# Antibody Fv variants against sugar fermentation stimulation protein B

The antibody Fv covered a surface of helices and an adjoining loop, rich in arginine, histidine and lysine, on sugar fermentation stimulation protein B from Gammaproteobacteria. All structures and binding effects were computed and would need to be confirmed by experiment.

Target sequence: MSTLESAKKSQKESDWHRADIVAALHKQGWSLRRLSLHHGYKSAGALKNALDRPWPKGQKIIADAIGISPDEIWPTRYHKAFSGEWN

Starting design: VH: QVQLVESGGGVVRPGRSLRLSCAASGFTFSRFEMNWVRQAPGKGLEWVAYITLGSRYKYYRDSVKGRFTISRDDSKNTLYLQMNSLRTEDTAVYYCARFGPDGSLGGYFIAAMDVWGLGTTVTVSS VL: DIVMTQSPLSLSVTPGEPASISCRSSQSLVDGEGNTYLDWYLQKPGHSPQLLIYLLSKRYSGVPDRFSGSGSGTEYTLKISRVEAEDVGVYYCMQNIQIPFTFGQGTKLEIK

A model of the two together, with the target as the first chain:
């Protein structure tokens, strides 16, 4: 296994694109606006912050609405080597 | 076909209470978030309260917090506004309004109040 | 609170002529996914409000295509390409991105 092929394989294990997260929410009948207000945030844009930066509570809210574990959506935020705050 | 009908308005003195009802028909009420919006005589529209699905969260304009309670009974397809400690400045036509569907099942997102009731008049005067 | 400011507050238009109503928000109405939560409502005399435009520029079902919404930054515009008699009423912009939800003051459209 060359160093180049190892680097290519490691890049395939990455966080979901934000567009894919939003599409998955929509398939479950949610928008970020509706989900934010449904969970007690006064701004419809509140859960966008979970797309932008690590936020465990917001990540769990989104993941639960999609129906999968947050570490499947954001492996880099939950993997021991990438996260300094939670692990 | 889709319809919202308010009731429970009337003339009351300051300090009294009223309970408004909004009967929904023609759609699956439990799938929609709901609002109360009011309009004082000769004035513009003013948002009053908002309730999310399953009554998980309730939001109010500051001037009615602690006095008004929004609620819903999904089994009866009915939205309520309990108005306590009424003041003359609460005099208005009160509308219920639903937020439109979030695009499930191939529909368009309508993140807006797409269906409004006919309104019910509340007059608070001494 | 997000303040919504409309101008003009009153507008008198000759039938068949265009009309333009402006709305300004004190804060951004964009959610970072590119959605702008700016609505337009029309309240015809003696009637409940009705939705015209949602998400900045999307026409609600049954709204004629002479109505269009646009915006840039915190400034938004409702345009009517050719005003008809049935367009008489009060137009409100509204934001629904943040509690409390807030309306503009309204713009009364009259026919000359």
């Amino acid at each position: 296994m060359s160093t180049l092929e190892s680097a290519k394989k490691s890049q395939k294990e990455s966080d979901w694109h934000r567009a894919d997260i939003v599409a998955a929410l929509h398939k479950q009948g949610w928008s970020l606006r509706r989900l934010s207000l449904h969970h007690g945030y006064k701004s419809a844009g509140a859960l966008k912050n979970a797309l932008d930066r690590p936020w465990p509570k917001g990540q769990k809210i989104i993941a639960d609405a999609i129906g999968i574990s947050p570490d499947e959506i954001w492996p880099t935020r939950y993997h021991k080597a990438f996260s300094g705050e939670w692990n | 076909q889709v319809q919202l009908v308010e009731s429970g308005g009337g003339v009351v003195r300051p300090g009294r209470s009223l309970r408004l009802s909004c009967a929904a028909s023609g759609f699956t009420f439990s799938r929609f978030e709901m609002n109360w919006v009011r309009q004082a005589p000769g004035k513009g529209l003013e948002w009053v309260a908002y309730i999310t699905l399953g009554s998980r969260y309730k939001y109010y304009r500051d001037s009615v917090k602690g006095r008004f309670t929004i609620s819903r009974d999904d089994s009866k397809n009915t939205l309520y506004l309990q108005m306590n400690s009424l003041r003359t400045e609460d005099t208005a036509v009160y509308y219920c309004a639903r937020f439109g569907p979030d695009g499930s099942l191939g529909g368009y997102f309508i993140a807006a109040m797409d269906v409004w009731g006919l309104g019910t008049t509340v007059t608070v005067s001494s | 609170d997000i303040v919504m400011t409309q101008s003009p507050l009153s507008l008198s238009v000759t039938p068949g002529e265009p009309a333009s109503i402006s709305c300004r928000s004190s804060q951004s109405l964009v959610d970072g996914e590119g959605n702008t939560y700016l609505d337009w409502y029309l309240q015809k005399p003696g009637h409940s409000p009705q939705l015209l435009i949602y998400l900045l520029s999307k026409r609600y079902s049954g709204v004629p295509d002479r109505f269009s919404g646009s915006g840039s930054g915190t400034e938004y515009t409702l345009k009517i390409s050719r005003v008809e008699a049935e367009d008489v009423g009060v137009y409100y912009c509204m934001q629904n991105i943040q509690i409390p939800f807030t309306f503009g003051q309204g713009t009364k459209l009259e026919i000359k």

Binder residues are marked VH or VL and numbered sequentially along each chain, and unmarked residues belong to the target. Each mutant was made from and compared with the current lead, initially the starting design.

## 1. VH R56K and VH F109H

Modelling VH R56K with VH F109H suggested better binding. In CDR-H2, lysine exchanged arginine's hydrogen bond to the H38 backbone for one to H39. VH position 109 in CDR-H3 remained peripheral, while nearby VH D102 gained a backbone hydrogen bond to R34 and VH A111 settled against R33. Neither mutation could be credited alone, and both were carried forward.

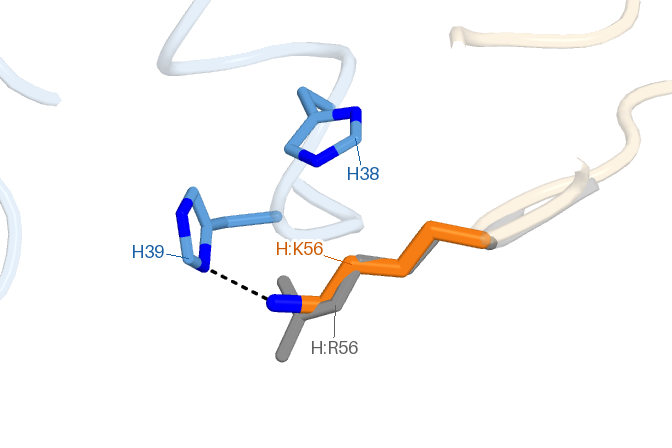
VH R56K beside target H38 and H39, with the old side chain gray, the new one orange and target residues blue. In every panel, a dashed line is a polar contact in that particular model; the discussion ignores those that don't recur across predictions.

## 2. VH L53N and VH Y59H

In the presence of VH L53N and VH Y59H, predicted binding appeared greatly diminished. VH Y59 in CDR-H2 had hydrogen-bonded to the backbone of L37, G40 and Y41, whereas the shorter histidine only rested against G40. A new bond from VH N53 to H38 apparently could not compensate, and the pair was dropped.

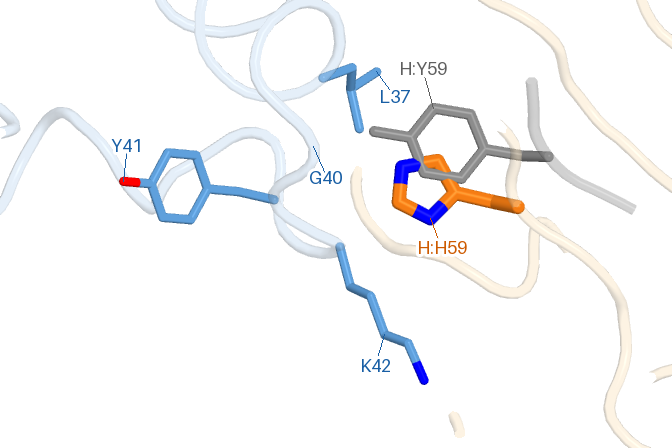
VH Y59H with target L37, G40, Y41 and K42.

## 3. VH T52N and VL N96T

The VH T52N, VL N96T mutant showed much poorer predicted binding and was set aside. In CDR-H2, asparagine still hydrogen-bonded to H38, now at its backbone, but threonine in CDR-L3 lost the bonds from VL N96 to R33. VH K56 also lost its contacts with H38 and H39, so either site may have been responsible.

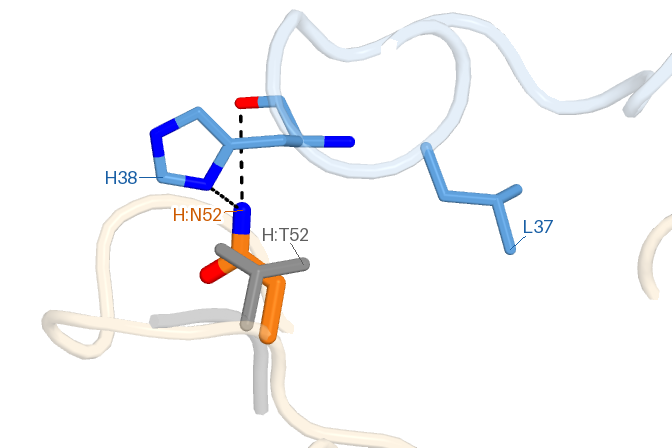
VH T52N with target L37 and H38.

## 4. VH Y59R and VL E33D

Modelling VH Y59R with VL E33D suggested far poorer binding, and neither was kept. The mutations removed the backbone-binding tyrosine and shortened a CDR-L1 glutamate that had lain against V22 and L32. The mutant could not be placed reliably on the target, leaving its contacts unknown.

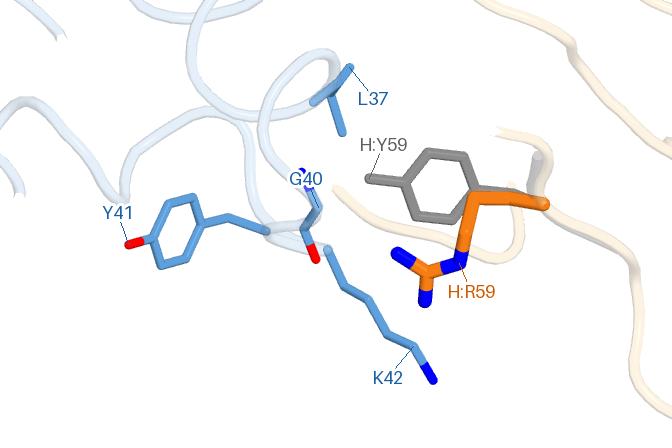
VH Y59R laid onto the current lead's pose, with target L37, G40, Y41 and K42.

## 5. VH F32Y

With VH F32Y, predicted binding appeared essentially unaffected. Neither aromatic residue made a steady target contact from this CDR-H1 position, so the added hydroxyl presumably found no partner. The current lead was retained.

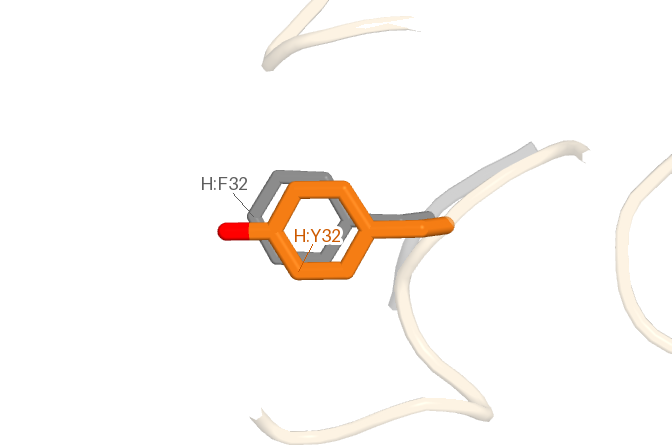
VH F32Y, with no target residue close enough to be drawn.

## 6. VH Y59S and VH G103T

The VH Y59S, VH G103T mutant showed poorer predicted binding and was dropped. Serine retained a hydroxyl but none of the tyrosine's contacts, probably for lack of reach. In CDR-H3, threonine leaned on H26 in place of glycine's backbone hydrogen bond with G29.

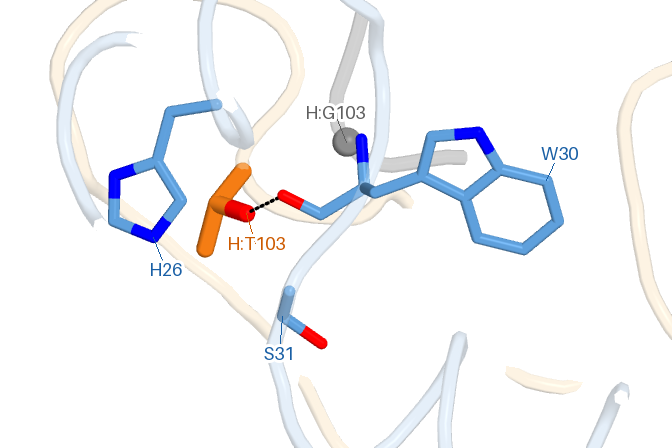
VH G103T with target H26, W30 and S31, the earlier binder laid onto the new pose.

## 7. VH R31Q and VL E33K

Calculations for VH R31Q with VL E33K suggested poorer binding. Glutamine in CDR-H1 gained a backbone hydrogen bond to R34, but the VL lysine lost glutamate's contacts with V22 and L32. A positive charge was probably unwelcome near R18, which had paired with VL E33 in the starting design. Neither mutation was kept.

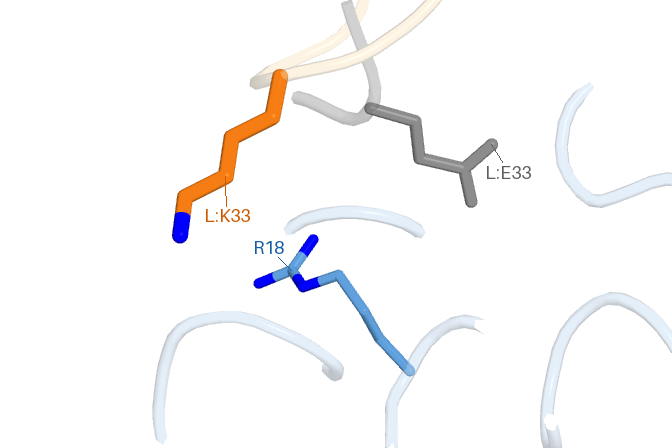
VL E33K with target R18, the earlier binder laid onto the new pose.

## 8. VH R31F and VL I99L

In the presence of VH R31F and VL I99L, computed binding appeared diminished, and the pair was discarded. Phenylalanine only grazed R34, as arginine had, and leucine in CDR-L3 preserved the packing and backbone hydrogen bond with K42. VH D102 lost its backbone bond to R34, but the contacts otherwise explained little.

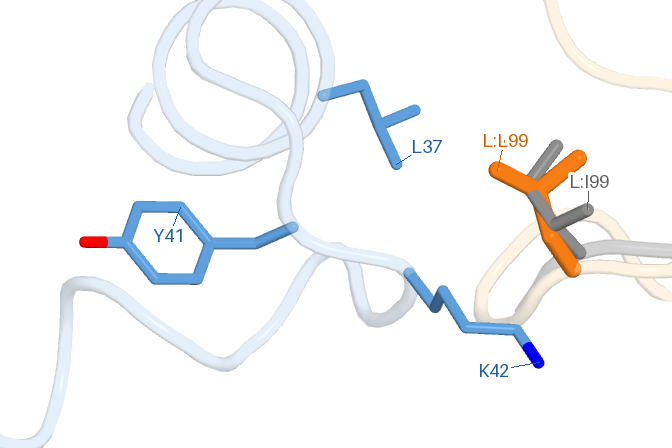
VL I99L with target L37, Y41 and K42.

## 9. VH S104Y and VL I99Q

The VH S104Y, VL I99Q mutant showed far poorer predicted binding and was not retained. Tyrosine in CDR-H3 reached H26, whereas serine had only brushed G29, and glutamine kept isoleucine's interactions with K42. Further contacts formed elsewhere, so the modelled contacts did not account for the decline.

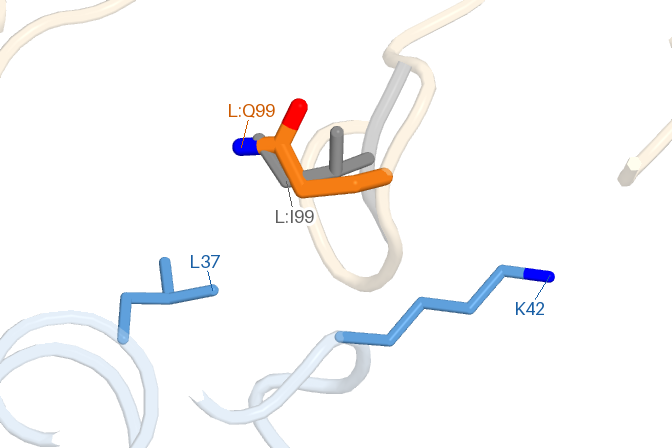
VL I99Q with target L37 and K42.

## 10. VH P101I and VL N96T

Modelling VH P101I with VL N96T suggested much poorer binding, and no dependable complex emerged. VL N96 had hydrogen-bonded to R33, while VH P101 had no persistent target contact but may have shaped CDR-H3. The effects could not be separated, and the current lead stood.

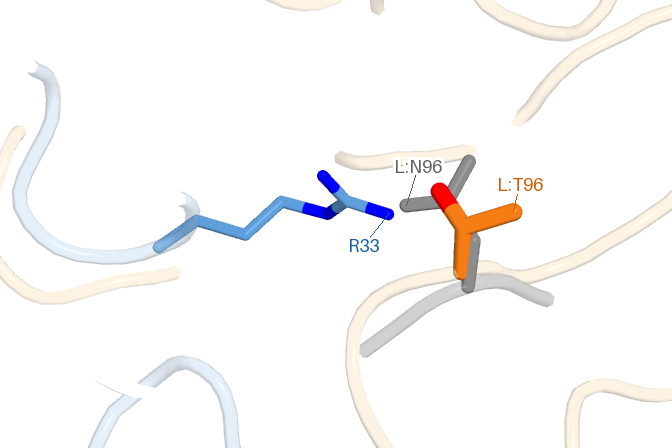
VL N96T with target R33.

## 11. VH Y59M

With VH Y59M alone, predicted binding appeared diminished. Methionine still touched G40 but lost the packing against L37 and the hydrogen bonds to the target backbone. This suggested that the site needed a hydroxyl held out on an aromatic ring, and tyrosine stayed.

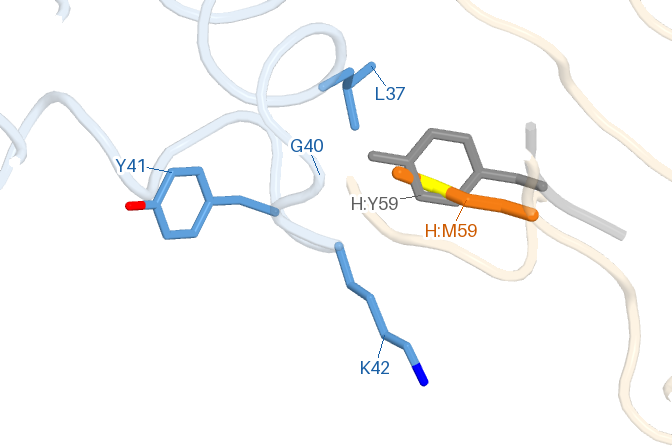
VH Y59M with target L37, G40, Y41 and K42.

## 12. VH F99E

The VH F99E mutant showed better predicted binding and became the current lead. Phenylalanine in CDR-H3 had made only glancing contact with R33, whereas glutamate formed a salt bridge with it. The charge pairing apparently outweighed the loss of a hydrogen bond from VL N96 to the same arginine.

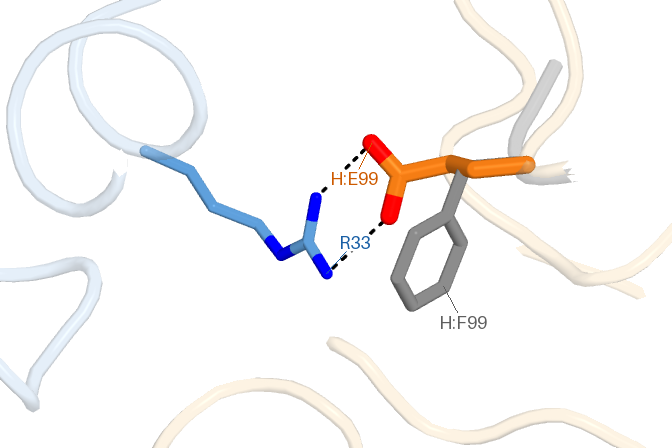
VH F99E with target R33.

## 13. VH E33D and VH E99L

Calculations for VH E33D with VH E99L suggested far poorer binding. The shorter aspartate in CDR-H1 lost a salt bridge with R34, and leucine lay against R33 without balancing its charge. Losing both ion pairs was the likely cause, and both glutamates were retained.

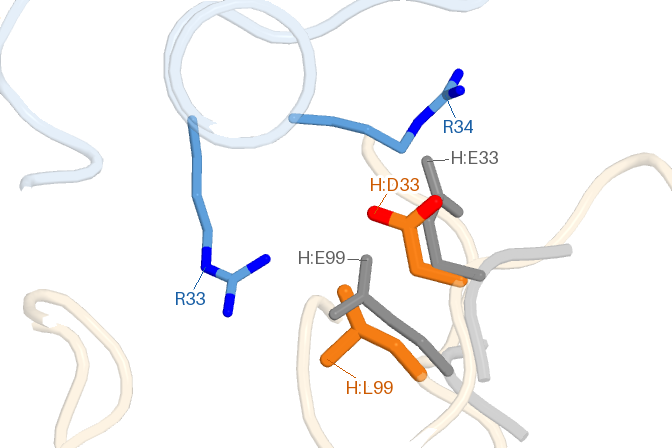
VH E33D and VH E99L with target R33 and R34.

## 14. VH Y57S and VL I99H

In the presence of VH Y57S and VL I99H, predicted binding appeared sharply diminished. Serine in CDR-H2 replaced tyrosine's packing across H38, H39 and G40 with a hydrogen bond to the H38 backbone. The VL histidine lost isoleucine's packing and backbone bond with K42, and the Fv shifted on the target. The current lead was unchanged.

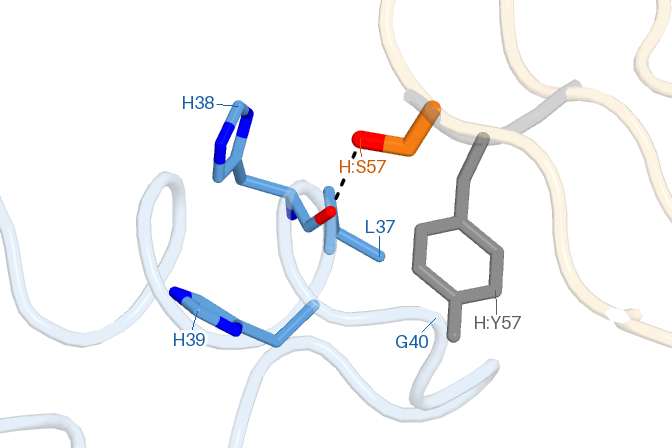
VH Y57S in the double mutant, with target L37, H38, H39 and G40.

## 15. VH Y57S

The VH Y57S single mutant showed better predicted binding and became the current lead. Serine hydrogen-bonded to the backbone of H38 and G40, and VH T52 gained a bond to H38. A small polar side chain seemed to suit this helix end better than a ring, which pointed to VL I99H as the liability in the preceding mutant.

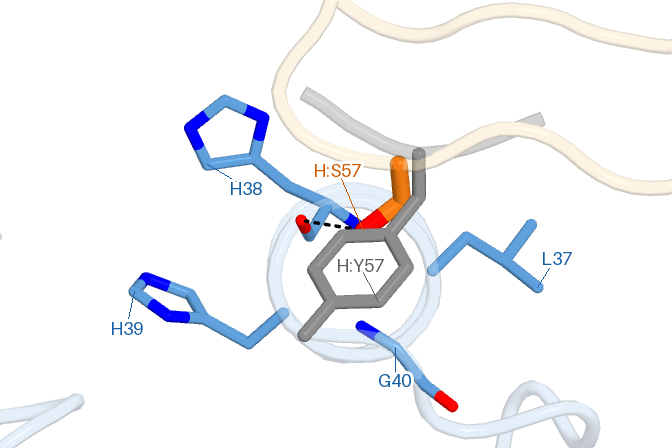
VH Y57S with target L37, H38, H39 and G40.

## 16. VL E33F

Modelling VL E33F suggested much poorer binding, and the mutation was dropped. In the current lead, this glutamate formed a salt bridge with R18, which a bulky, uncharged ring could not reproduce. That loss was a plausible cause, although the mutant's placement was too uncertain to assign contacts.

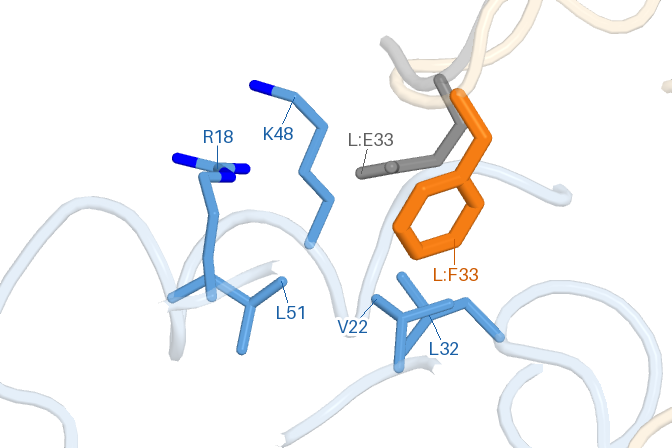
VL E33F laid onto the current lead's pose, with target R18, V22, L32, K48 and L51.

## 17. VH E99R

With VH E99R, computed binding appeared greatly diminished. Arginine replaced the salt bridge to R33 with a positive charge close to both R33 and R34, probably repelling them. The bridge between VL E33 and R18 also disappeared, and the mutation was not kept.

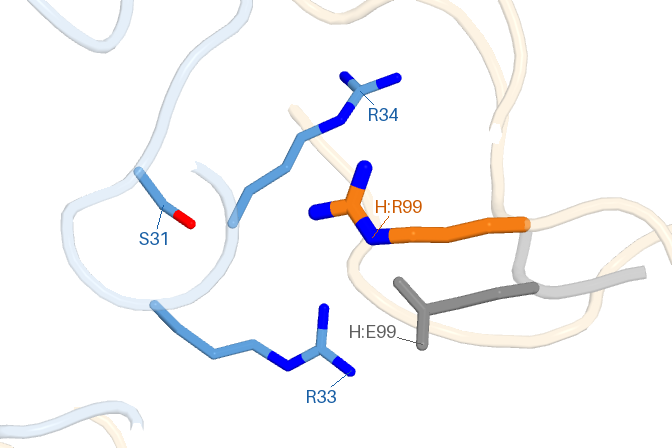
VH E99R with target S31, R33 and R34.

## 18. VH Y50E and VH T52S

The VH Y50E, VH T52S mutant showed far poorer predicted binding and was discarded. In CDR-H2, VH Y50 had covered L37, and VH T52 had packed against and hydrogen-bonded to H38. A charge beside the hydrophobic leucine may have been costly, but no reliable structure was obtained and neither mutation was tested alone.

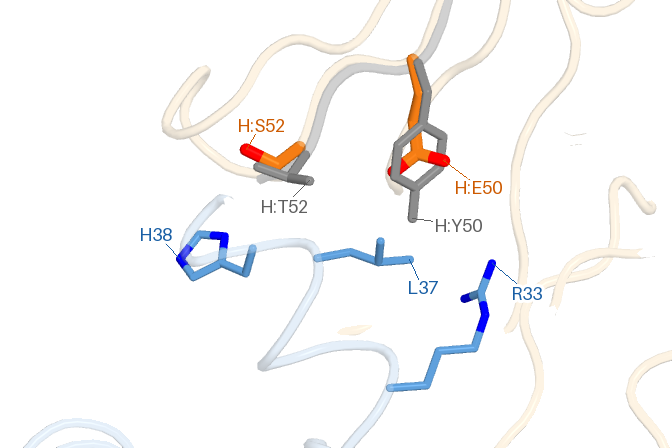
VH Y50E and VH T52S laid onto the current lead's pose, with target R33, L37 and H38.

## Final design and target preferences

The best design was mutant 15, carrying VH R56K, VH Y57S, VH F99E and VH F109H. Its predicted binding was far better than that of the starting design, and its interface was modelled with confidence.

Final sequence: VH: QVQLVESGGGVVRPGRSLRLSCAASGFTFSRFEMNWVRQAPGKGLEWVAYITLGSKSKYYRDSVKGRFTISRDDSKNTLYLQMNSLRTEDTAVYYCAREGPDGSLGGYHIAAMDVWGLGTTVTVSS VL: DIVMTQSPLSLSVTPGEPASISCRSSQSLVDGEGNTYLDWYLQKPGHSPQLLIYLLSKRYSGVPDRFSGSGSGTEYTLKISRVEAEDVGVYYCMQNIQIPFTFGQGTKLEIK

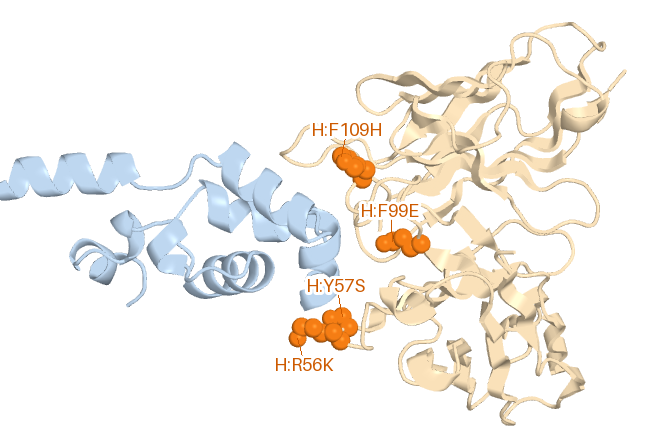
The final complex, with the target pale blue, the binder pale orange and side chains that differ from the start as orange spheres.

The predictions favored glutamates opposite the target's arginines: VH E99 at R33, VL E33 at R18 and, on less direct evidence, VH E33 at R34. Where the helix gave way to the loop, from L37 to Y41, they favored hydroxyls able to reach the target backbone, supplied by tyrosine at VH 59 and the much smaller serine at VH 57.

Evidence from paired mutations also supported keeping aromatic VH Y50 against L37, VH T52 and VH K56 beside H38, polar VL N96 at R33, and branched VL I99 against K42. The predictions argued against positive charges facing the arginines, hydrophobic replacements for the paired glutamates, and substitutions at VH Y59 or VL I99.